The target is aspartate 1-decarboxylase from unclassified Gammaproteobacteria.

Target sequence: MFITVLKSKLHRVKVTSTNPDYDGSCGIDLNWMEELGIKEFEQVHIYNITNGNRFITYAFSEEKGKKEISLNGAAAHKAKAGDLVIICSYMICDKDDKFVQPKIIKINN

Starting minibinder: GIAPLEDVLSPAKARALLDHLQRQLASVDDMSMPQLVVVRDRGRRRDPPLAVLVRRGRVLGVAVYPPGADSAAATREADRELRRRAS

The two are predicted to dock like this:
Amino acid sequence: MFITVLKSKLHRVKVTSTNPDYDGSCGIDLNWMEELGIKEFEQVHIYNITNGNRFITYAFSEEKGKKEISLNGAAAHKAKAGDLVIICSYMICDKDDKFVQPKIIKINN
Amino acid sequence: GIAPLEDVLSPAKARALLDHLQRQLASVDDMSMPQLVVVRDRGRRRDPPLAVLVRRGRVLGVAVYPPGADSAAATREADRELRRRAS
């Protein structure tokens, strides 16, 4: 039997740009993606702390070190630059597999 | 490369995974690109997780990353291959 568990979380990160005319995605600084084990095209769930919106899109890398978080396409309508969000990815695993601790980064914003 | 789900999992496990995905798939706002869903079938055997590619509620295949491969590049190549096969 398969279950879905938290794999990665980037907590309380600031949205730096929104681009409604781009293809839908969430751009994430590649340093954060590498630390969290988030791959490009990986499905991510985004929870907007500032306004309460919740939505699902996929991750795309932003230039290392710029600390950019972008929301593109339809996702751009769910947030504004400056909003604080939680970005989560999940893993499907067998319920009897060994527990794997999620990778978590908490941003002090 | 991309492999069919049945090449990577037993038939029973492949069906169980498909049933689980059908219960849990949510709409993604941009339907032009596949989403990668991470699946761990063999955590106790130290096998790497599977990257299952889904689009519009359908499993397109499993991306397998060779040792040392750049995961982003491998995922983009898998997506390009799936798009070519669908056209």
């Amino acid at each position: 039997m398969f279950i879905t568990v938290l794999k990665s979380k980037l907590h309380r990160v600031k949205v730096t740009s929104t681009n409604p005319d781009y293809d839908g995605s969430c751009g994430i600084d590649l340093n954060w993606m590498e630390e969290l084990g988030i791959k490009e095209f990986e499905q991510v769930h985004i929870y907007n702390i500032t306004n309460g919106n919740r939505f699902i899109t996929y991750a795309f890398s932003e230039e290392k070190g710029k600390k950019e978080i972008s929301l593109n396409g339809a996702a751009a309508h769910k947030a504004k630059a400056g909003d604080l969000v939680i970005i989560c990815s999940y893993m499907i695993c067998d319920k009897d597999d060994k527990f794997v601790q999620p990778k978590i980064i908490k941003i002090n914003n | 490369g991309i492999a069919p789900l049945e090449d990577v999992l037993s038939p029973a496990k492949a069906r169980a995974l498909l049933d689980h995905l059908q219960r849990q798939l949510a709409s993604v706002d941009d339907m032009s690109m596949p989403q990668l869903v991470v699946v761990r079938d063999r955590g106790r055997r130290r096998d790497p997780p599977l990257a299952v590619l889904v689009r519009r509620g359908r499993v397109l295949g499993v991306a397998v990353y060779p040792p040392g491969a750049d995961s982003a590049a491998a995922t983009r190549e898998a997506d390009r291959e799936l798009r070519r096969r669908a056209s």

All structures and binding effects here are computed and would need testing by experiment.

## Candidate 1

Gln35→Glu alters a first-strand binder residue that grazes target Phe41, Gln43 and Tyr58. The substitution is predicted to be tolerated. Glu35 hydrogen-bonds to target Gln43 without evident gain, so the starting sequence remains the working design.

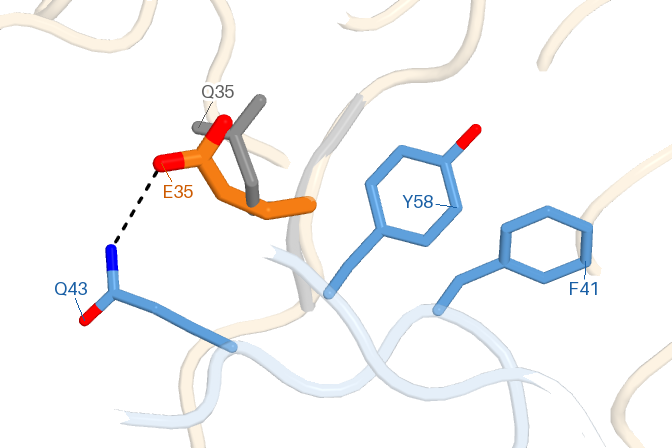
Gln35→Glu near Phe41, Gln43 and Tyr58, with the old side chain gray, the new one orange and target residues blue. Here and below, any dashes link polar atoms that lie close in one sampled model; the text goes by what most predictions agree on, which may be fewer bonds.

## Candidate 2

Leu17→Ser replaces a first-helix residue resting on target Phe2 and Ile92, while Gly43→Met changes a loop residue without lasting target contact. The pair is predicted to be severely damaging and is dropped. No reliable pose emerges; lost hydrophobic packing or a less flexible loop could be responsible.

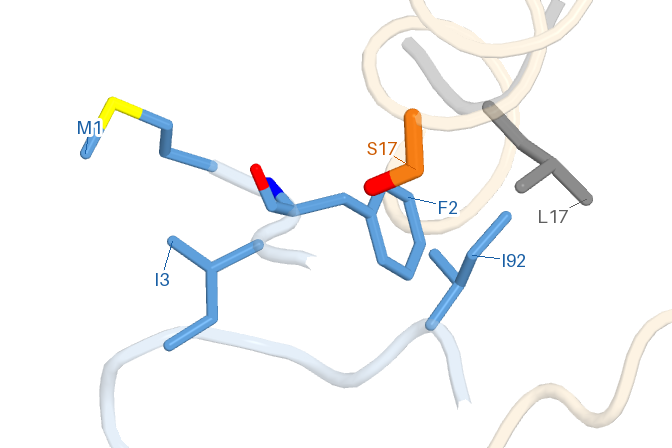
Leu17→Ser, overlaid on the earlier pose, near target Phe2 and Ile92.

## Candidate 3

Pro34→Ala changes a first-strand residue that skims target Phe41. Val38→Arg changes a second-strand residue touching target Lys7 and Met91 and backbone-bonded to Ile92. This candidate outperforms in silico and becomes the working design. The pose shifts: Ala34 forms backbone hydrogen bonds with target Phe41 and Gln43, while Arg38 retains the Met91 and Ile92 contacts. Alanine supplies the amide hydrogen that proline lacks, which may help, though neither substitution is tested alone.

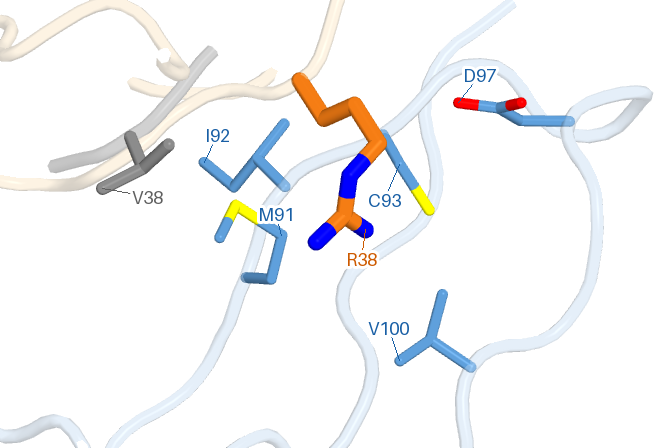
Val38→Arg near target Met91, Ile92 and Asp97, with the old binder overlaid on the new pose.

## Candidate 4

Met31→Glu and Met33→Phe replace first-strand methionines, both touching target Tyr58 and the latter also Gln43, Ile56 and Thr57. Predicted binding is essentially unchanged, and the working design stands. Glu31 loses steady contact and Phe33 keeps only target Gln43; opposing effects may cancel.

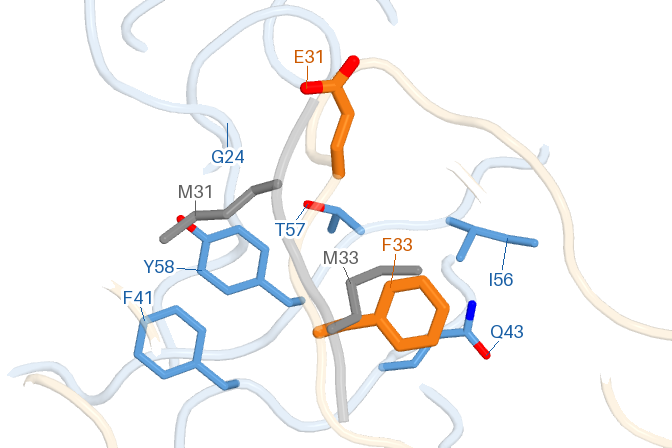
Met31→Glu and Met33→Phe near target Gln43, Ile56, Thr57 and Tyr58.

## Candidate 5

Asp29→Lys changes a loop residue brushing target Ala74. Gln35→Trp removes a side chain that now hydrogen-bonds to the target's Tyr90 backbone and touches Ile92. The pair is predicted to weaken binding greatly and is discarded. Lys29 finds no steady partner. Trp35 meets target Gln43 and Ile92 without the hydrogen bond, and its bulk may disturb nearby packing.

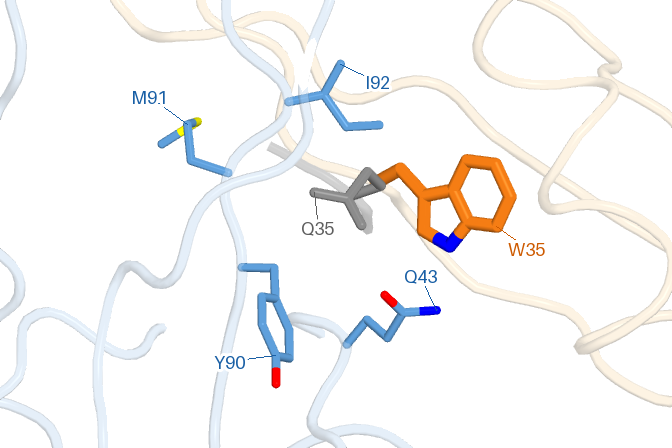
Gln35→Trp near target Gln43, Tyr90 and Ile92.

## Candidate 6

Lys13→Arg alters a first-helix residue that touches target Phe2 and forms a salt bridge with Asp94. The candidate underperforms in silico and is set aside. Arg13 keeps both interactions, but the pose shifts and binder Phe33's predecessor, Met33, leaves target Gln43, Ile56 and Thr57. Conserving charge may not conserve the fit.

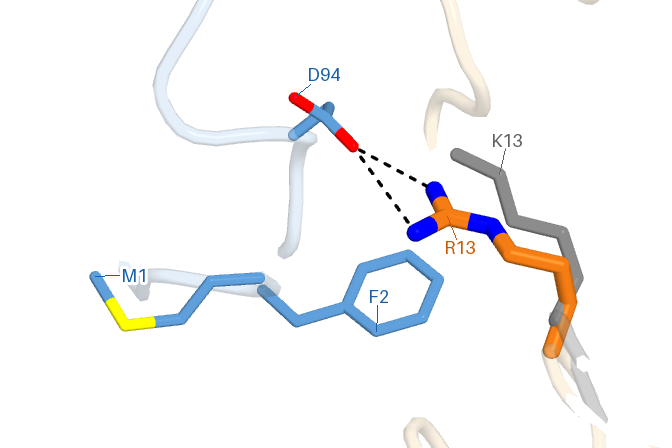
Lys13→Arg beside target Phe2 and Asp94.

## Candidate 7

Met33→Phe, at the residue touching target Gln43, Ile56, Thr57 and Tyr58, is joined by Leu36→Asp, in a loop against target Lys7, Glu42 and Met91. This candidate is predicted to bind much more tightly and becomes the working design. Phe33 touches target Gln43. Asp36 keeps a backbone bond to target Ile92 and forms salt bridges with Lys7 and Lys39. These plausibly outweigh repulsion from target Glu42, although Phe33 may share the credit.

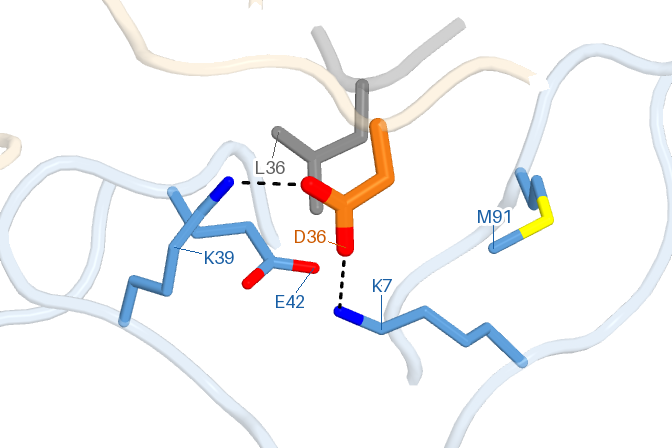
Leu36→Asp among target Lys7, Lys39, Glu42 and Met91.

## Candidate 8

Ala16→Ser changes a first-helix contact with target Phe2, and Asp36→Val replaces the partner of target Lys7 and Lys39. By the model, the candidate is far less likely to bind, and it is dropped. Ser16 still touches target Phe2. Val36 packs much as leucine did but cannot form salt bridges, the likelier source of the loss.

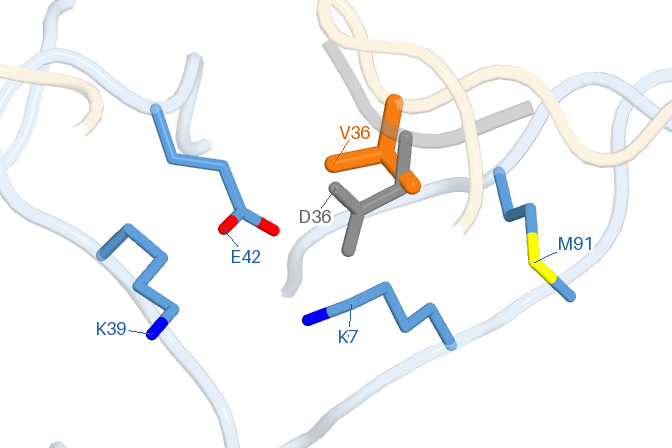
Asp36→Val among target Lys7, Lys39, Glu42 and Met91.

## Candidate 9

Ala16→Trp enlarges the residue against target Phe2, while Met31→Leu replaces one now lying on target Thr57 and Tyr58. The pair is predicted to be damaging and is not kept. Trp16 maintains its contact, but Leu31 loses target Tyr58, perhaps because a branched chain reaches less far.

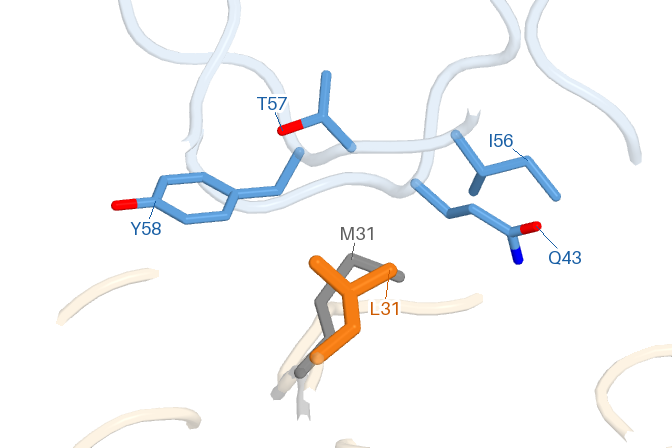
Met31→Leu near target Thr57 and Tyr58.

## Candidate 10

Gln24→Ser shortens a first-helix residue hydrogen-bonded to target Thr4. Ser32→Arg lengthens a first-strand residue grazing target Phe41 and Tyr58. Binding is predicted to weaken, so the working design stays. Arg32 lies against target Phe41, but Ser24 appears too short to reach Thr4.

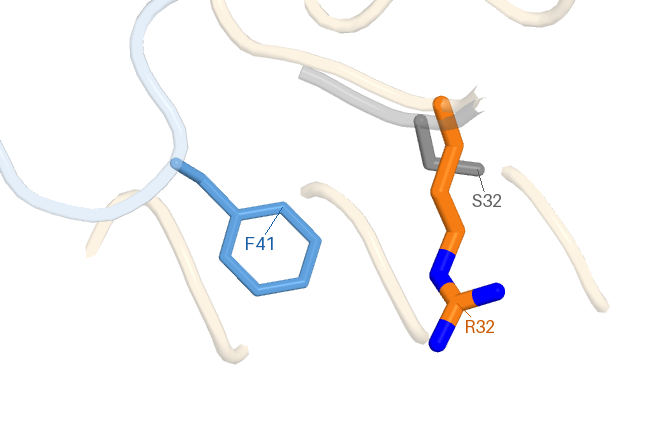
Ser32→Arg beside target Phe41.

## Candidate 11

Val39→Tyr alters a second-strand contact with target Phe2, and Tyr65→Glu a loop residue hydrogen-bonded to target Lys39. The candidate underperforms badly in silico and is discarded. Tyr39 only skims target Phe2, Asp94 and Asp97, and Glu65 makes no lasting contact despite a charge complementary to lysine. Either loss could matter.

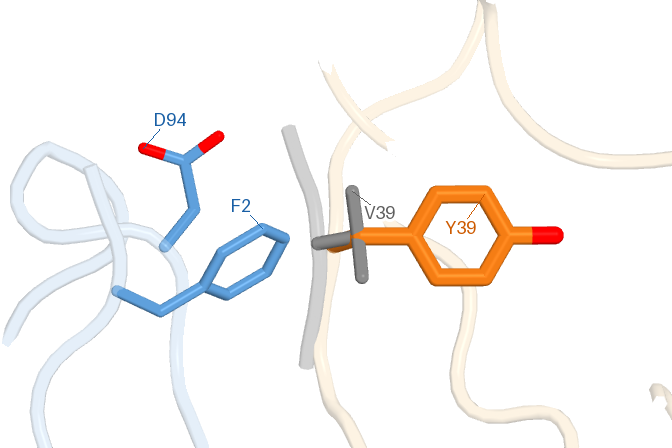
Val39→Tyr near target Phe2 and Asp94.

## Candidate 12

His20→Ile replaces a first-helix residue that touches target Phe2, Ile3 and Ile92 and hydrogen-bonds to Thr4 and the Phe2 backbone. Asp36→Gly removes the side chain bridging the target lysines. Much weaker binding is predicted, and neither is kept. Ile20 retains some packing and Gly36 its backbone bond, but both lose their polar side-chain interactions, probably at a cost.

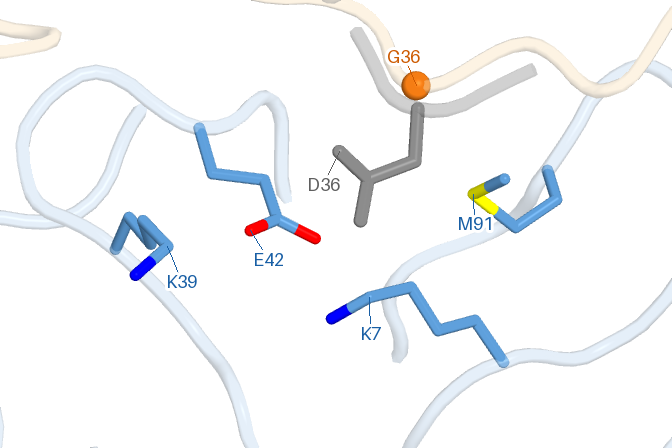
Asp36→Gly near target Lys7, Lys39, Glu42 and Met91.

## Candidate 13

Phe33→Ala trims the residue on target Gln43. Arg40→Tyr replaces a second-strand residue that touches target Asp94 and forms a salt bridge with Asp97. The pair is predicted to be highly damaging and is dropped. The model settles on no dependable pose; losing a positive charge beside target aspartates is one possible cause.

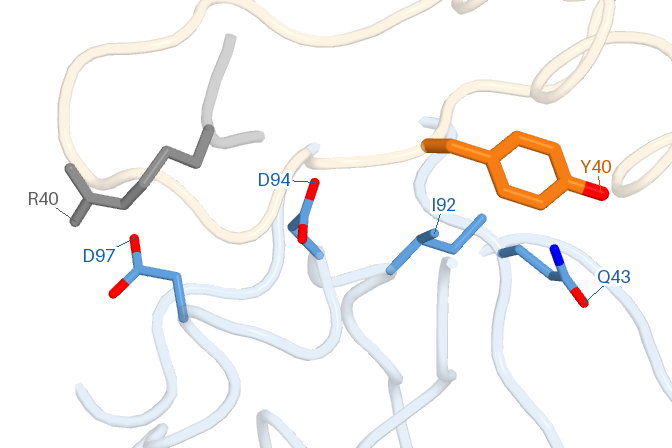
Arg40→Tyr, overlaid on the earlier pose, near target Asp94 and Asp97.

## Candidate 14

Met31→Glu, now alone, replaces the contact with target Thr57 and Tyr58. It is predicted to weaken binding sharply, and methionine stays. Glu31 merely brushes target Tyr58, suggesting that a carboxylate suits this uncharged patch poorly. In candidate 4, the accompanying substitution or the different background may have hidden this cost.

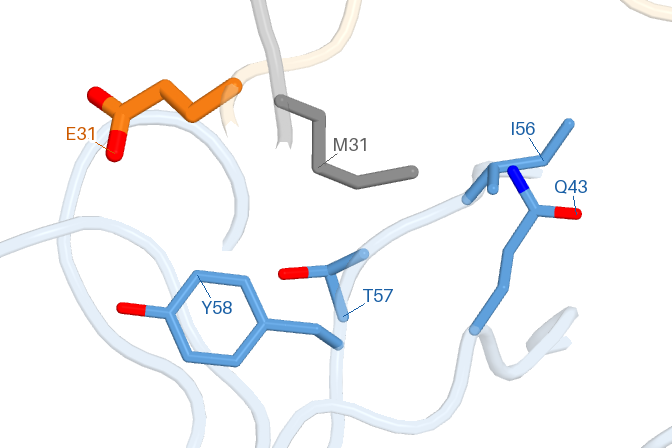
Met31→Glu near target Ile56, Thr57 and Tyr58.

## Candidate 15

Met31→Ile puts a branched hydrophobic residue at the same contact with target Thr57 and Tyr58. By the model, it is less likely to bind and is not adopted. Ile31 touches target Ile56 and Thr57 but, like leucine, misses Tyr58. Methionine's flexible reach seems to matter beyond hydrophobicity.

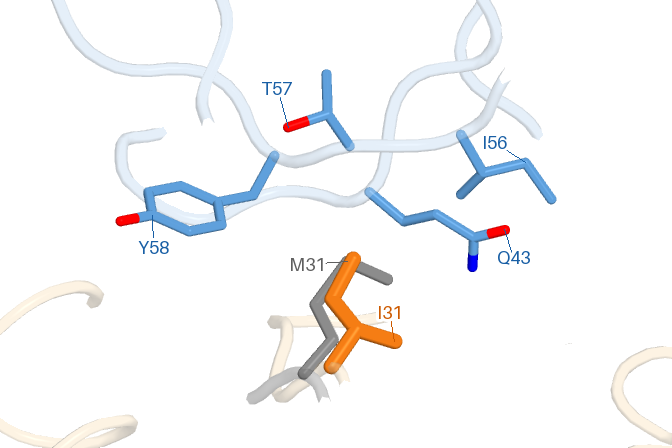
Met31→Ile near target Ile56, Thr57 and Tyr58.

## Candidate 16

Thr75→Phe changes a second-helix residue resting on target Phe41. The substitution is predicted to be advantageous and joins the working design. Phe75 keeps that partner, probably offering its ring a broader nonpolar surface. Binder Arg40 also gains a backbone hydrogen bond to target Asp94, though some other contacts lapse.

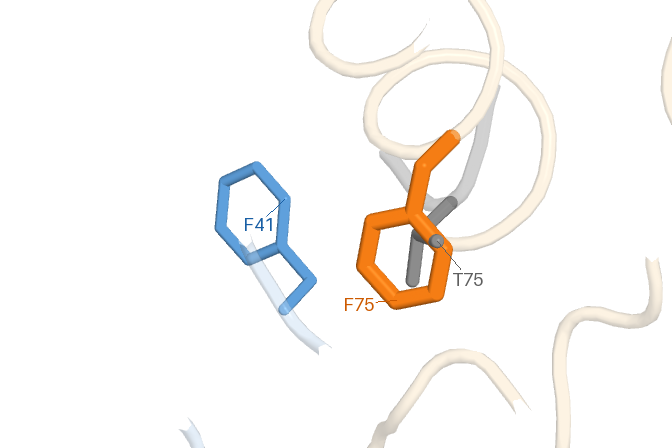
Thr75→Phe beside target Phe41.

## Candidate 17

Arg38→Met replaces a residue lying along target Cys93, Asp97 and Val100 and backbone-bonded to Ile92 and Asp94. Val39→Ile enlarges its neighbor on target Phe2. The pair is predicted to be tolerated, without displacing the working design. Met38 touches target Met91 and keeps the Ile92 bond, while Ile39 holds Phe2. Position 38 apparently does not require a charge.

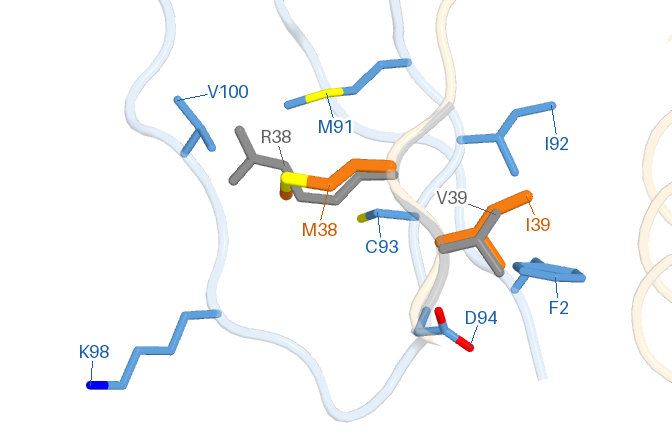
Arg38→Met and Val39→Ile near target Phe2, Met91, Ile92 and Cys93.

## Candidate 18

Phe33→Ala, this time alone, removes the ring against target Gln43. Predicted binding scarcely changes, and phenylalanine stays. Ala33 still touches target Gln43, so the ring seems dispensable here. That points toward Arg40→Tyr in candidate 13, although the background has since changed.

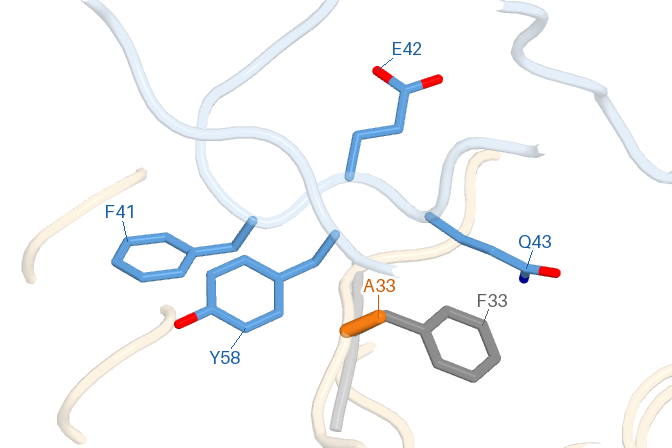
Phe33→Ala near target Phe41, Gln43 and Tyr58.

## Candidate 19

Leu17→Glu changes the contact with target Phe2 and Ile92, and Arg38→Ser shortens the side chain along target Cys93, Asp97 and Val100. This candidate is predicted to bind far more weakly and is discarded. Glu17 loses target Ile92 and brings charge to a hydrophobic patch, while Ser38 keeps only backbone bonds. Both plausibly contribute.

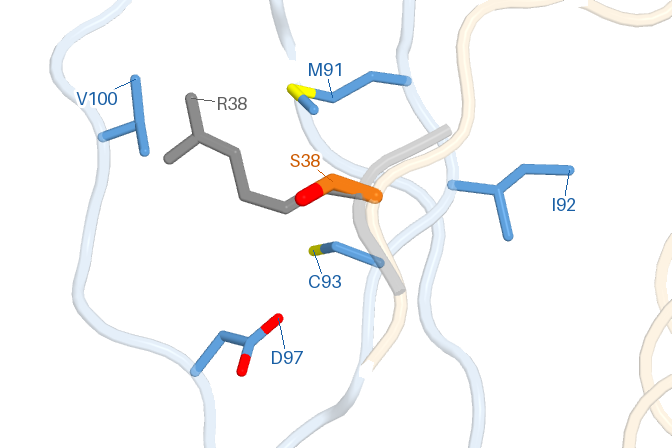
Arg38→Ser near target Cys93, Asp97 and Val100.

## The final design

Candidate 16 is the best overall, predicted to bind much more tightly than the start through a confidently modelled interface. It carries Met33→Phe, Pro34→Ala, Leu36→Asp, Val38→Arg and Thr75→Phe.

Final sequence: GIAPLEDVLSPAKARALLDHLQRQLASVDDMSFAQDVRVRDRGRRRDPPLAVLVRRGRVLGVAVYPPGADSAAAFREADRELRRRAS

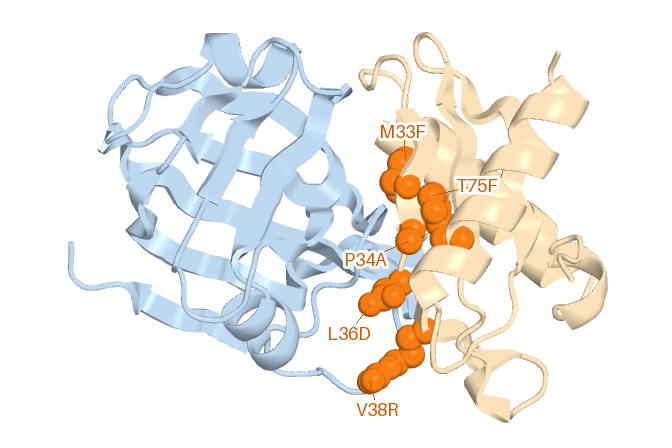
The final complex, with the target pale blue, the binder pale orange and substituted side chains as orange spheres.

The predictions favor a binder that pairs its backbone with the target's strands, through Ala34 to target Phe41 and Gln43, and through positions 36, 38 and 40 to target Ile92 and Asp94. They favor nonpolar cover for target Phe2 and Ile92, including binder Leu17, with binder His20 and Gln24 hydrogen-bonding to target Thr4. Charges are best matched locally: binder Asp36 to target Lys7 and Lys39, Lys13 to target Asp94, and Arg40 to target Asp97.

Single substitutions give the clearest support, favoring an aromatic ring at binder position 75 against target Phe41, methionine over glutamate or isoleucine at 31, and lysine over arginine at 13. Position 33 accepts alanine, and 38 appears to accept a long uncharged chain. On the less certain evidence of paired substitutions, the predictions discourage polar residues at 17, large rings at 35 or 39, and loss of the charges at 36 and 40.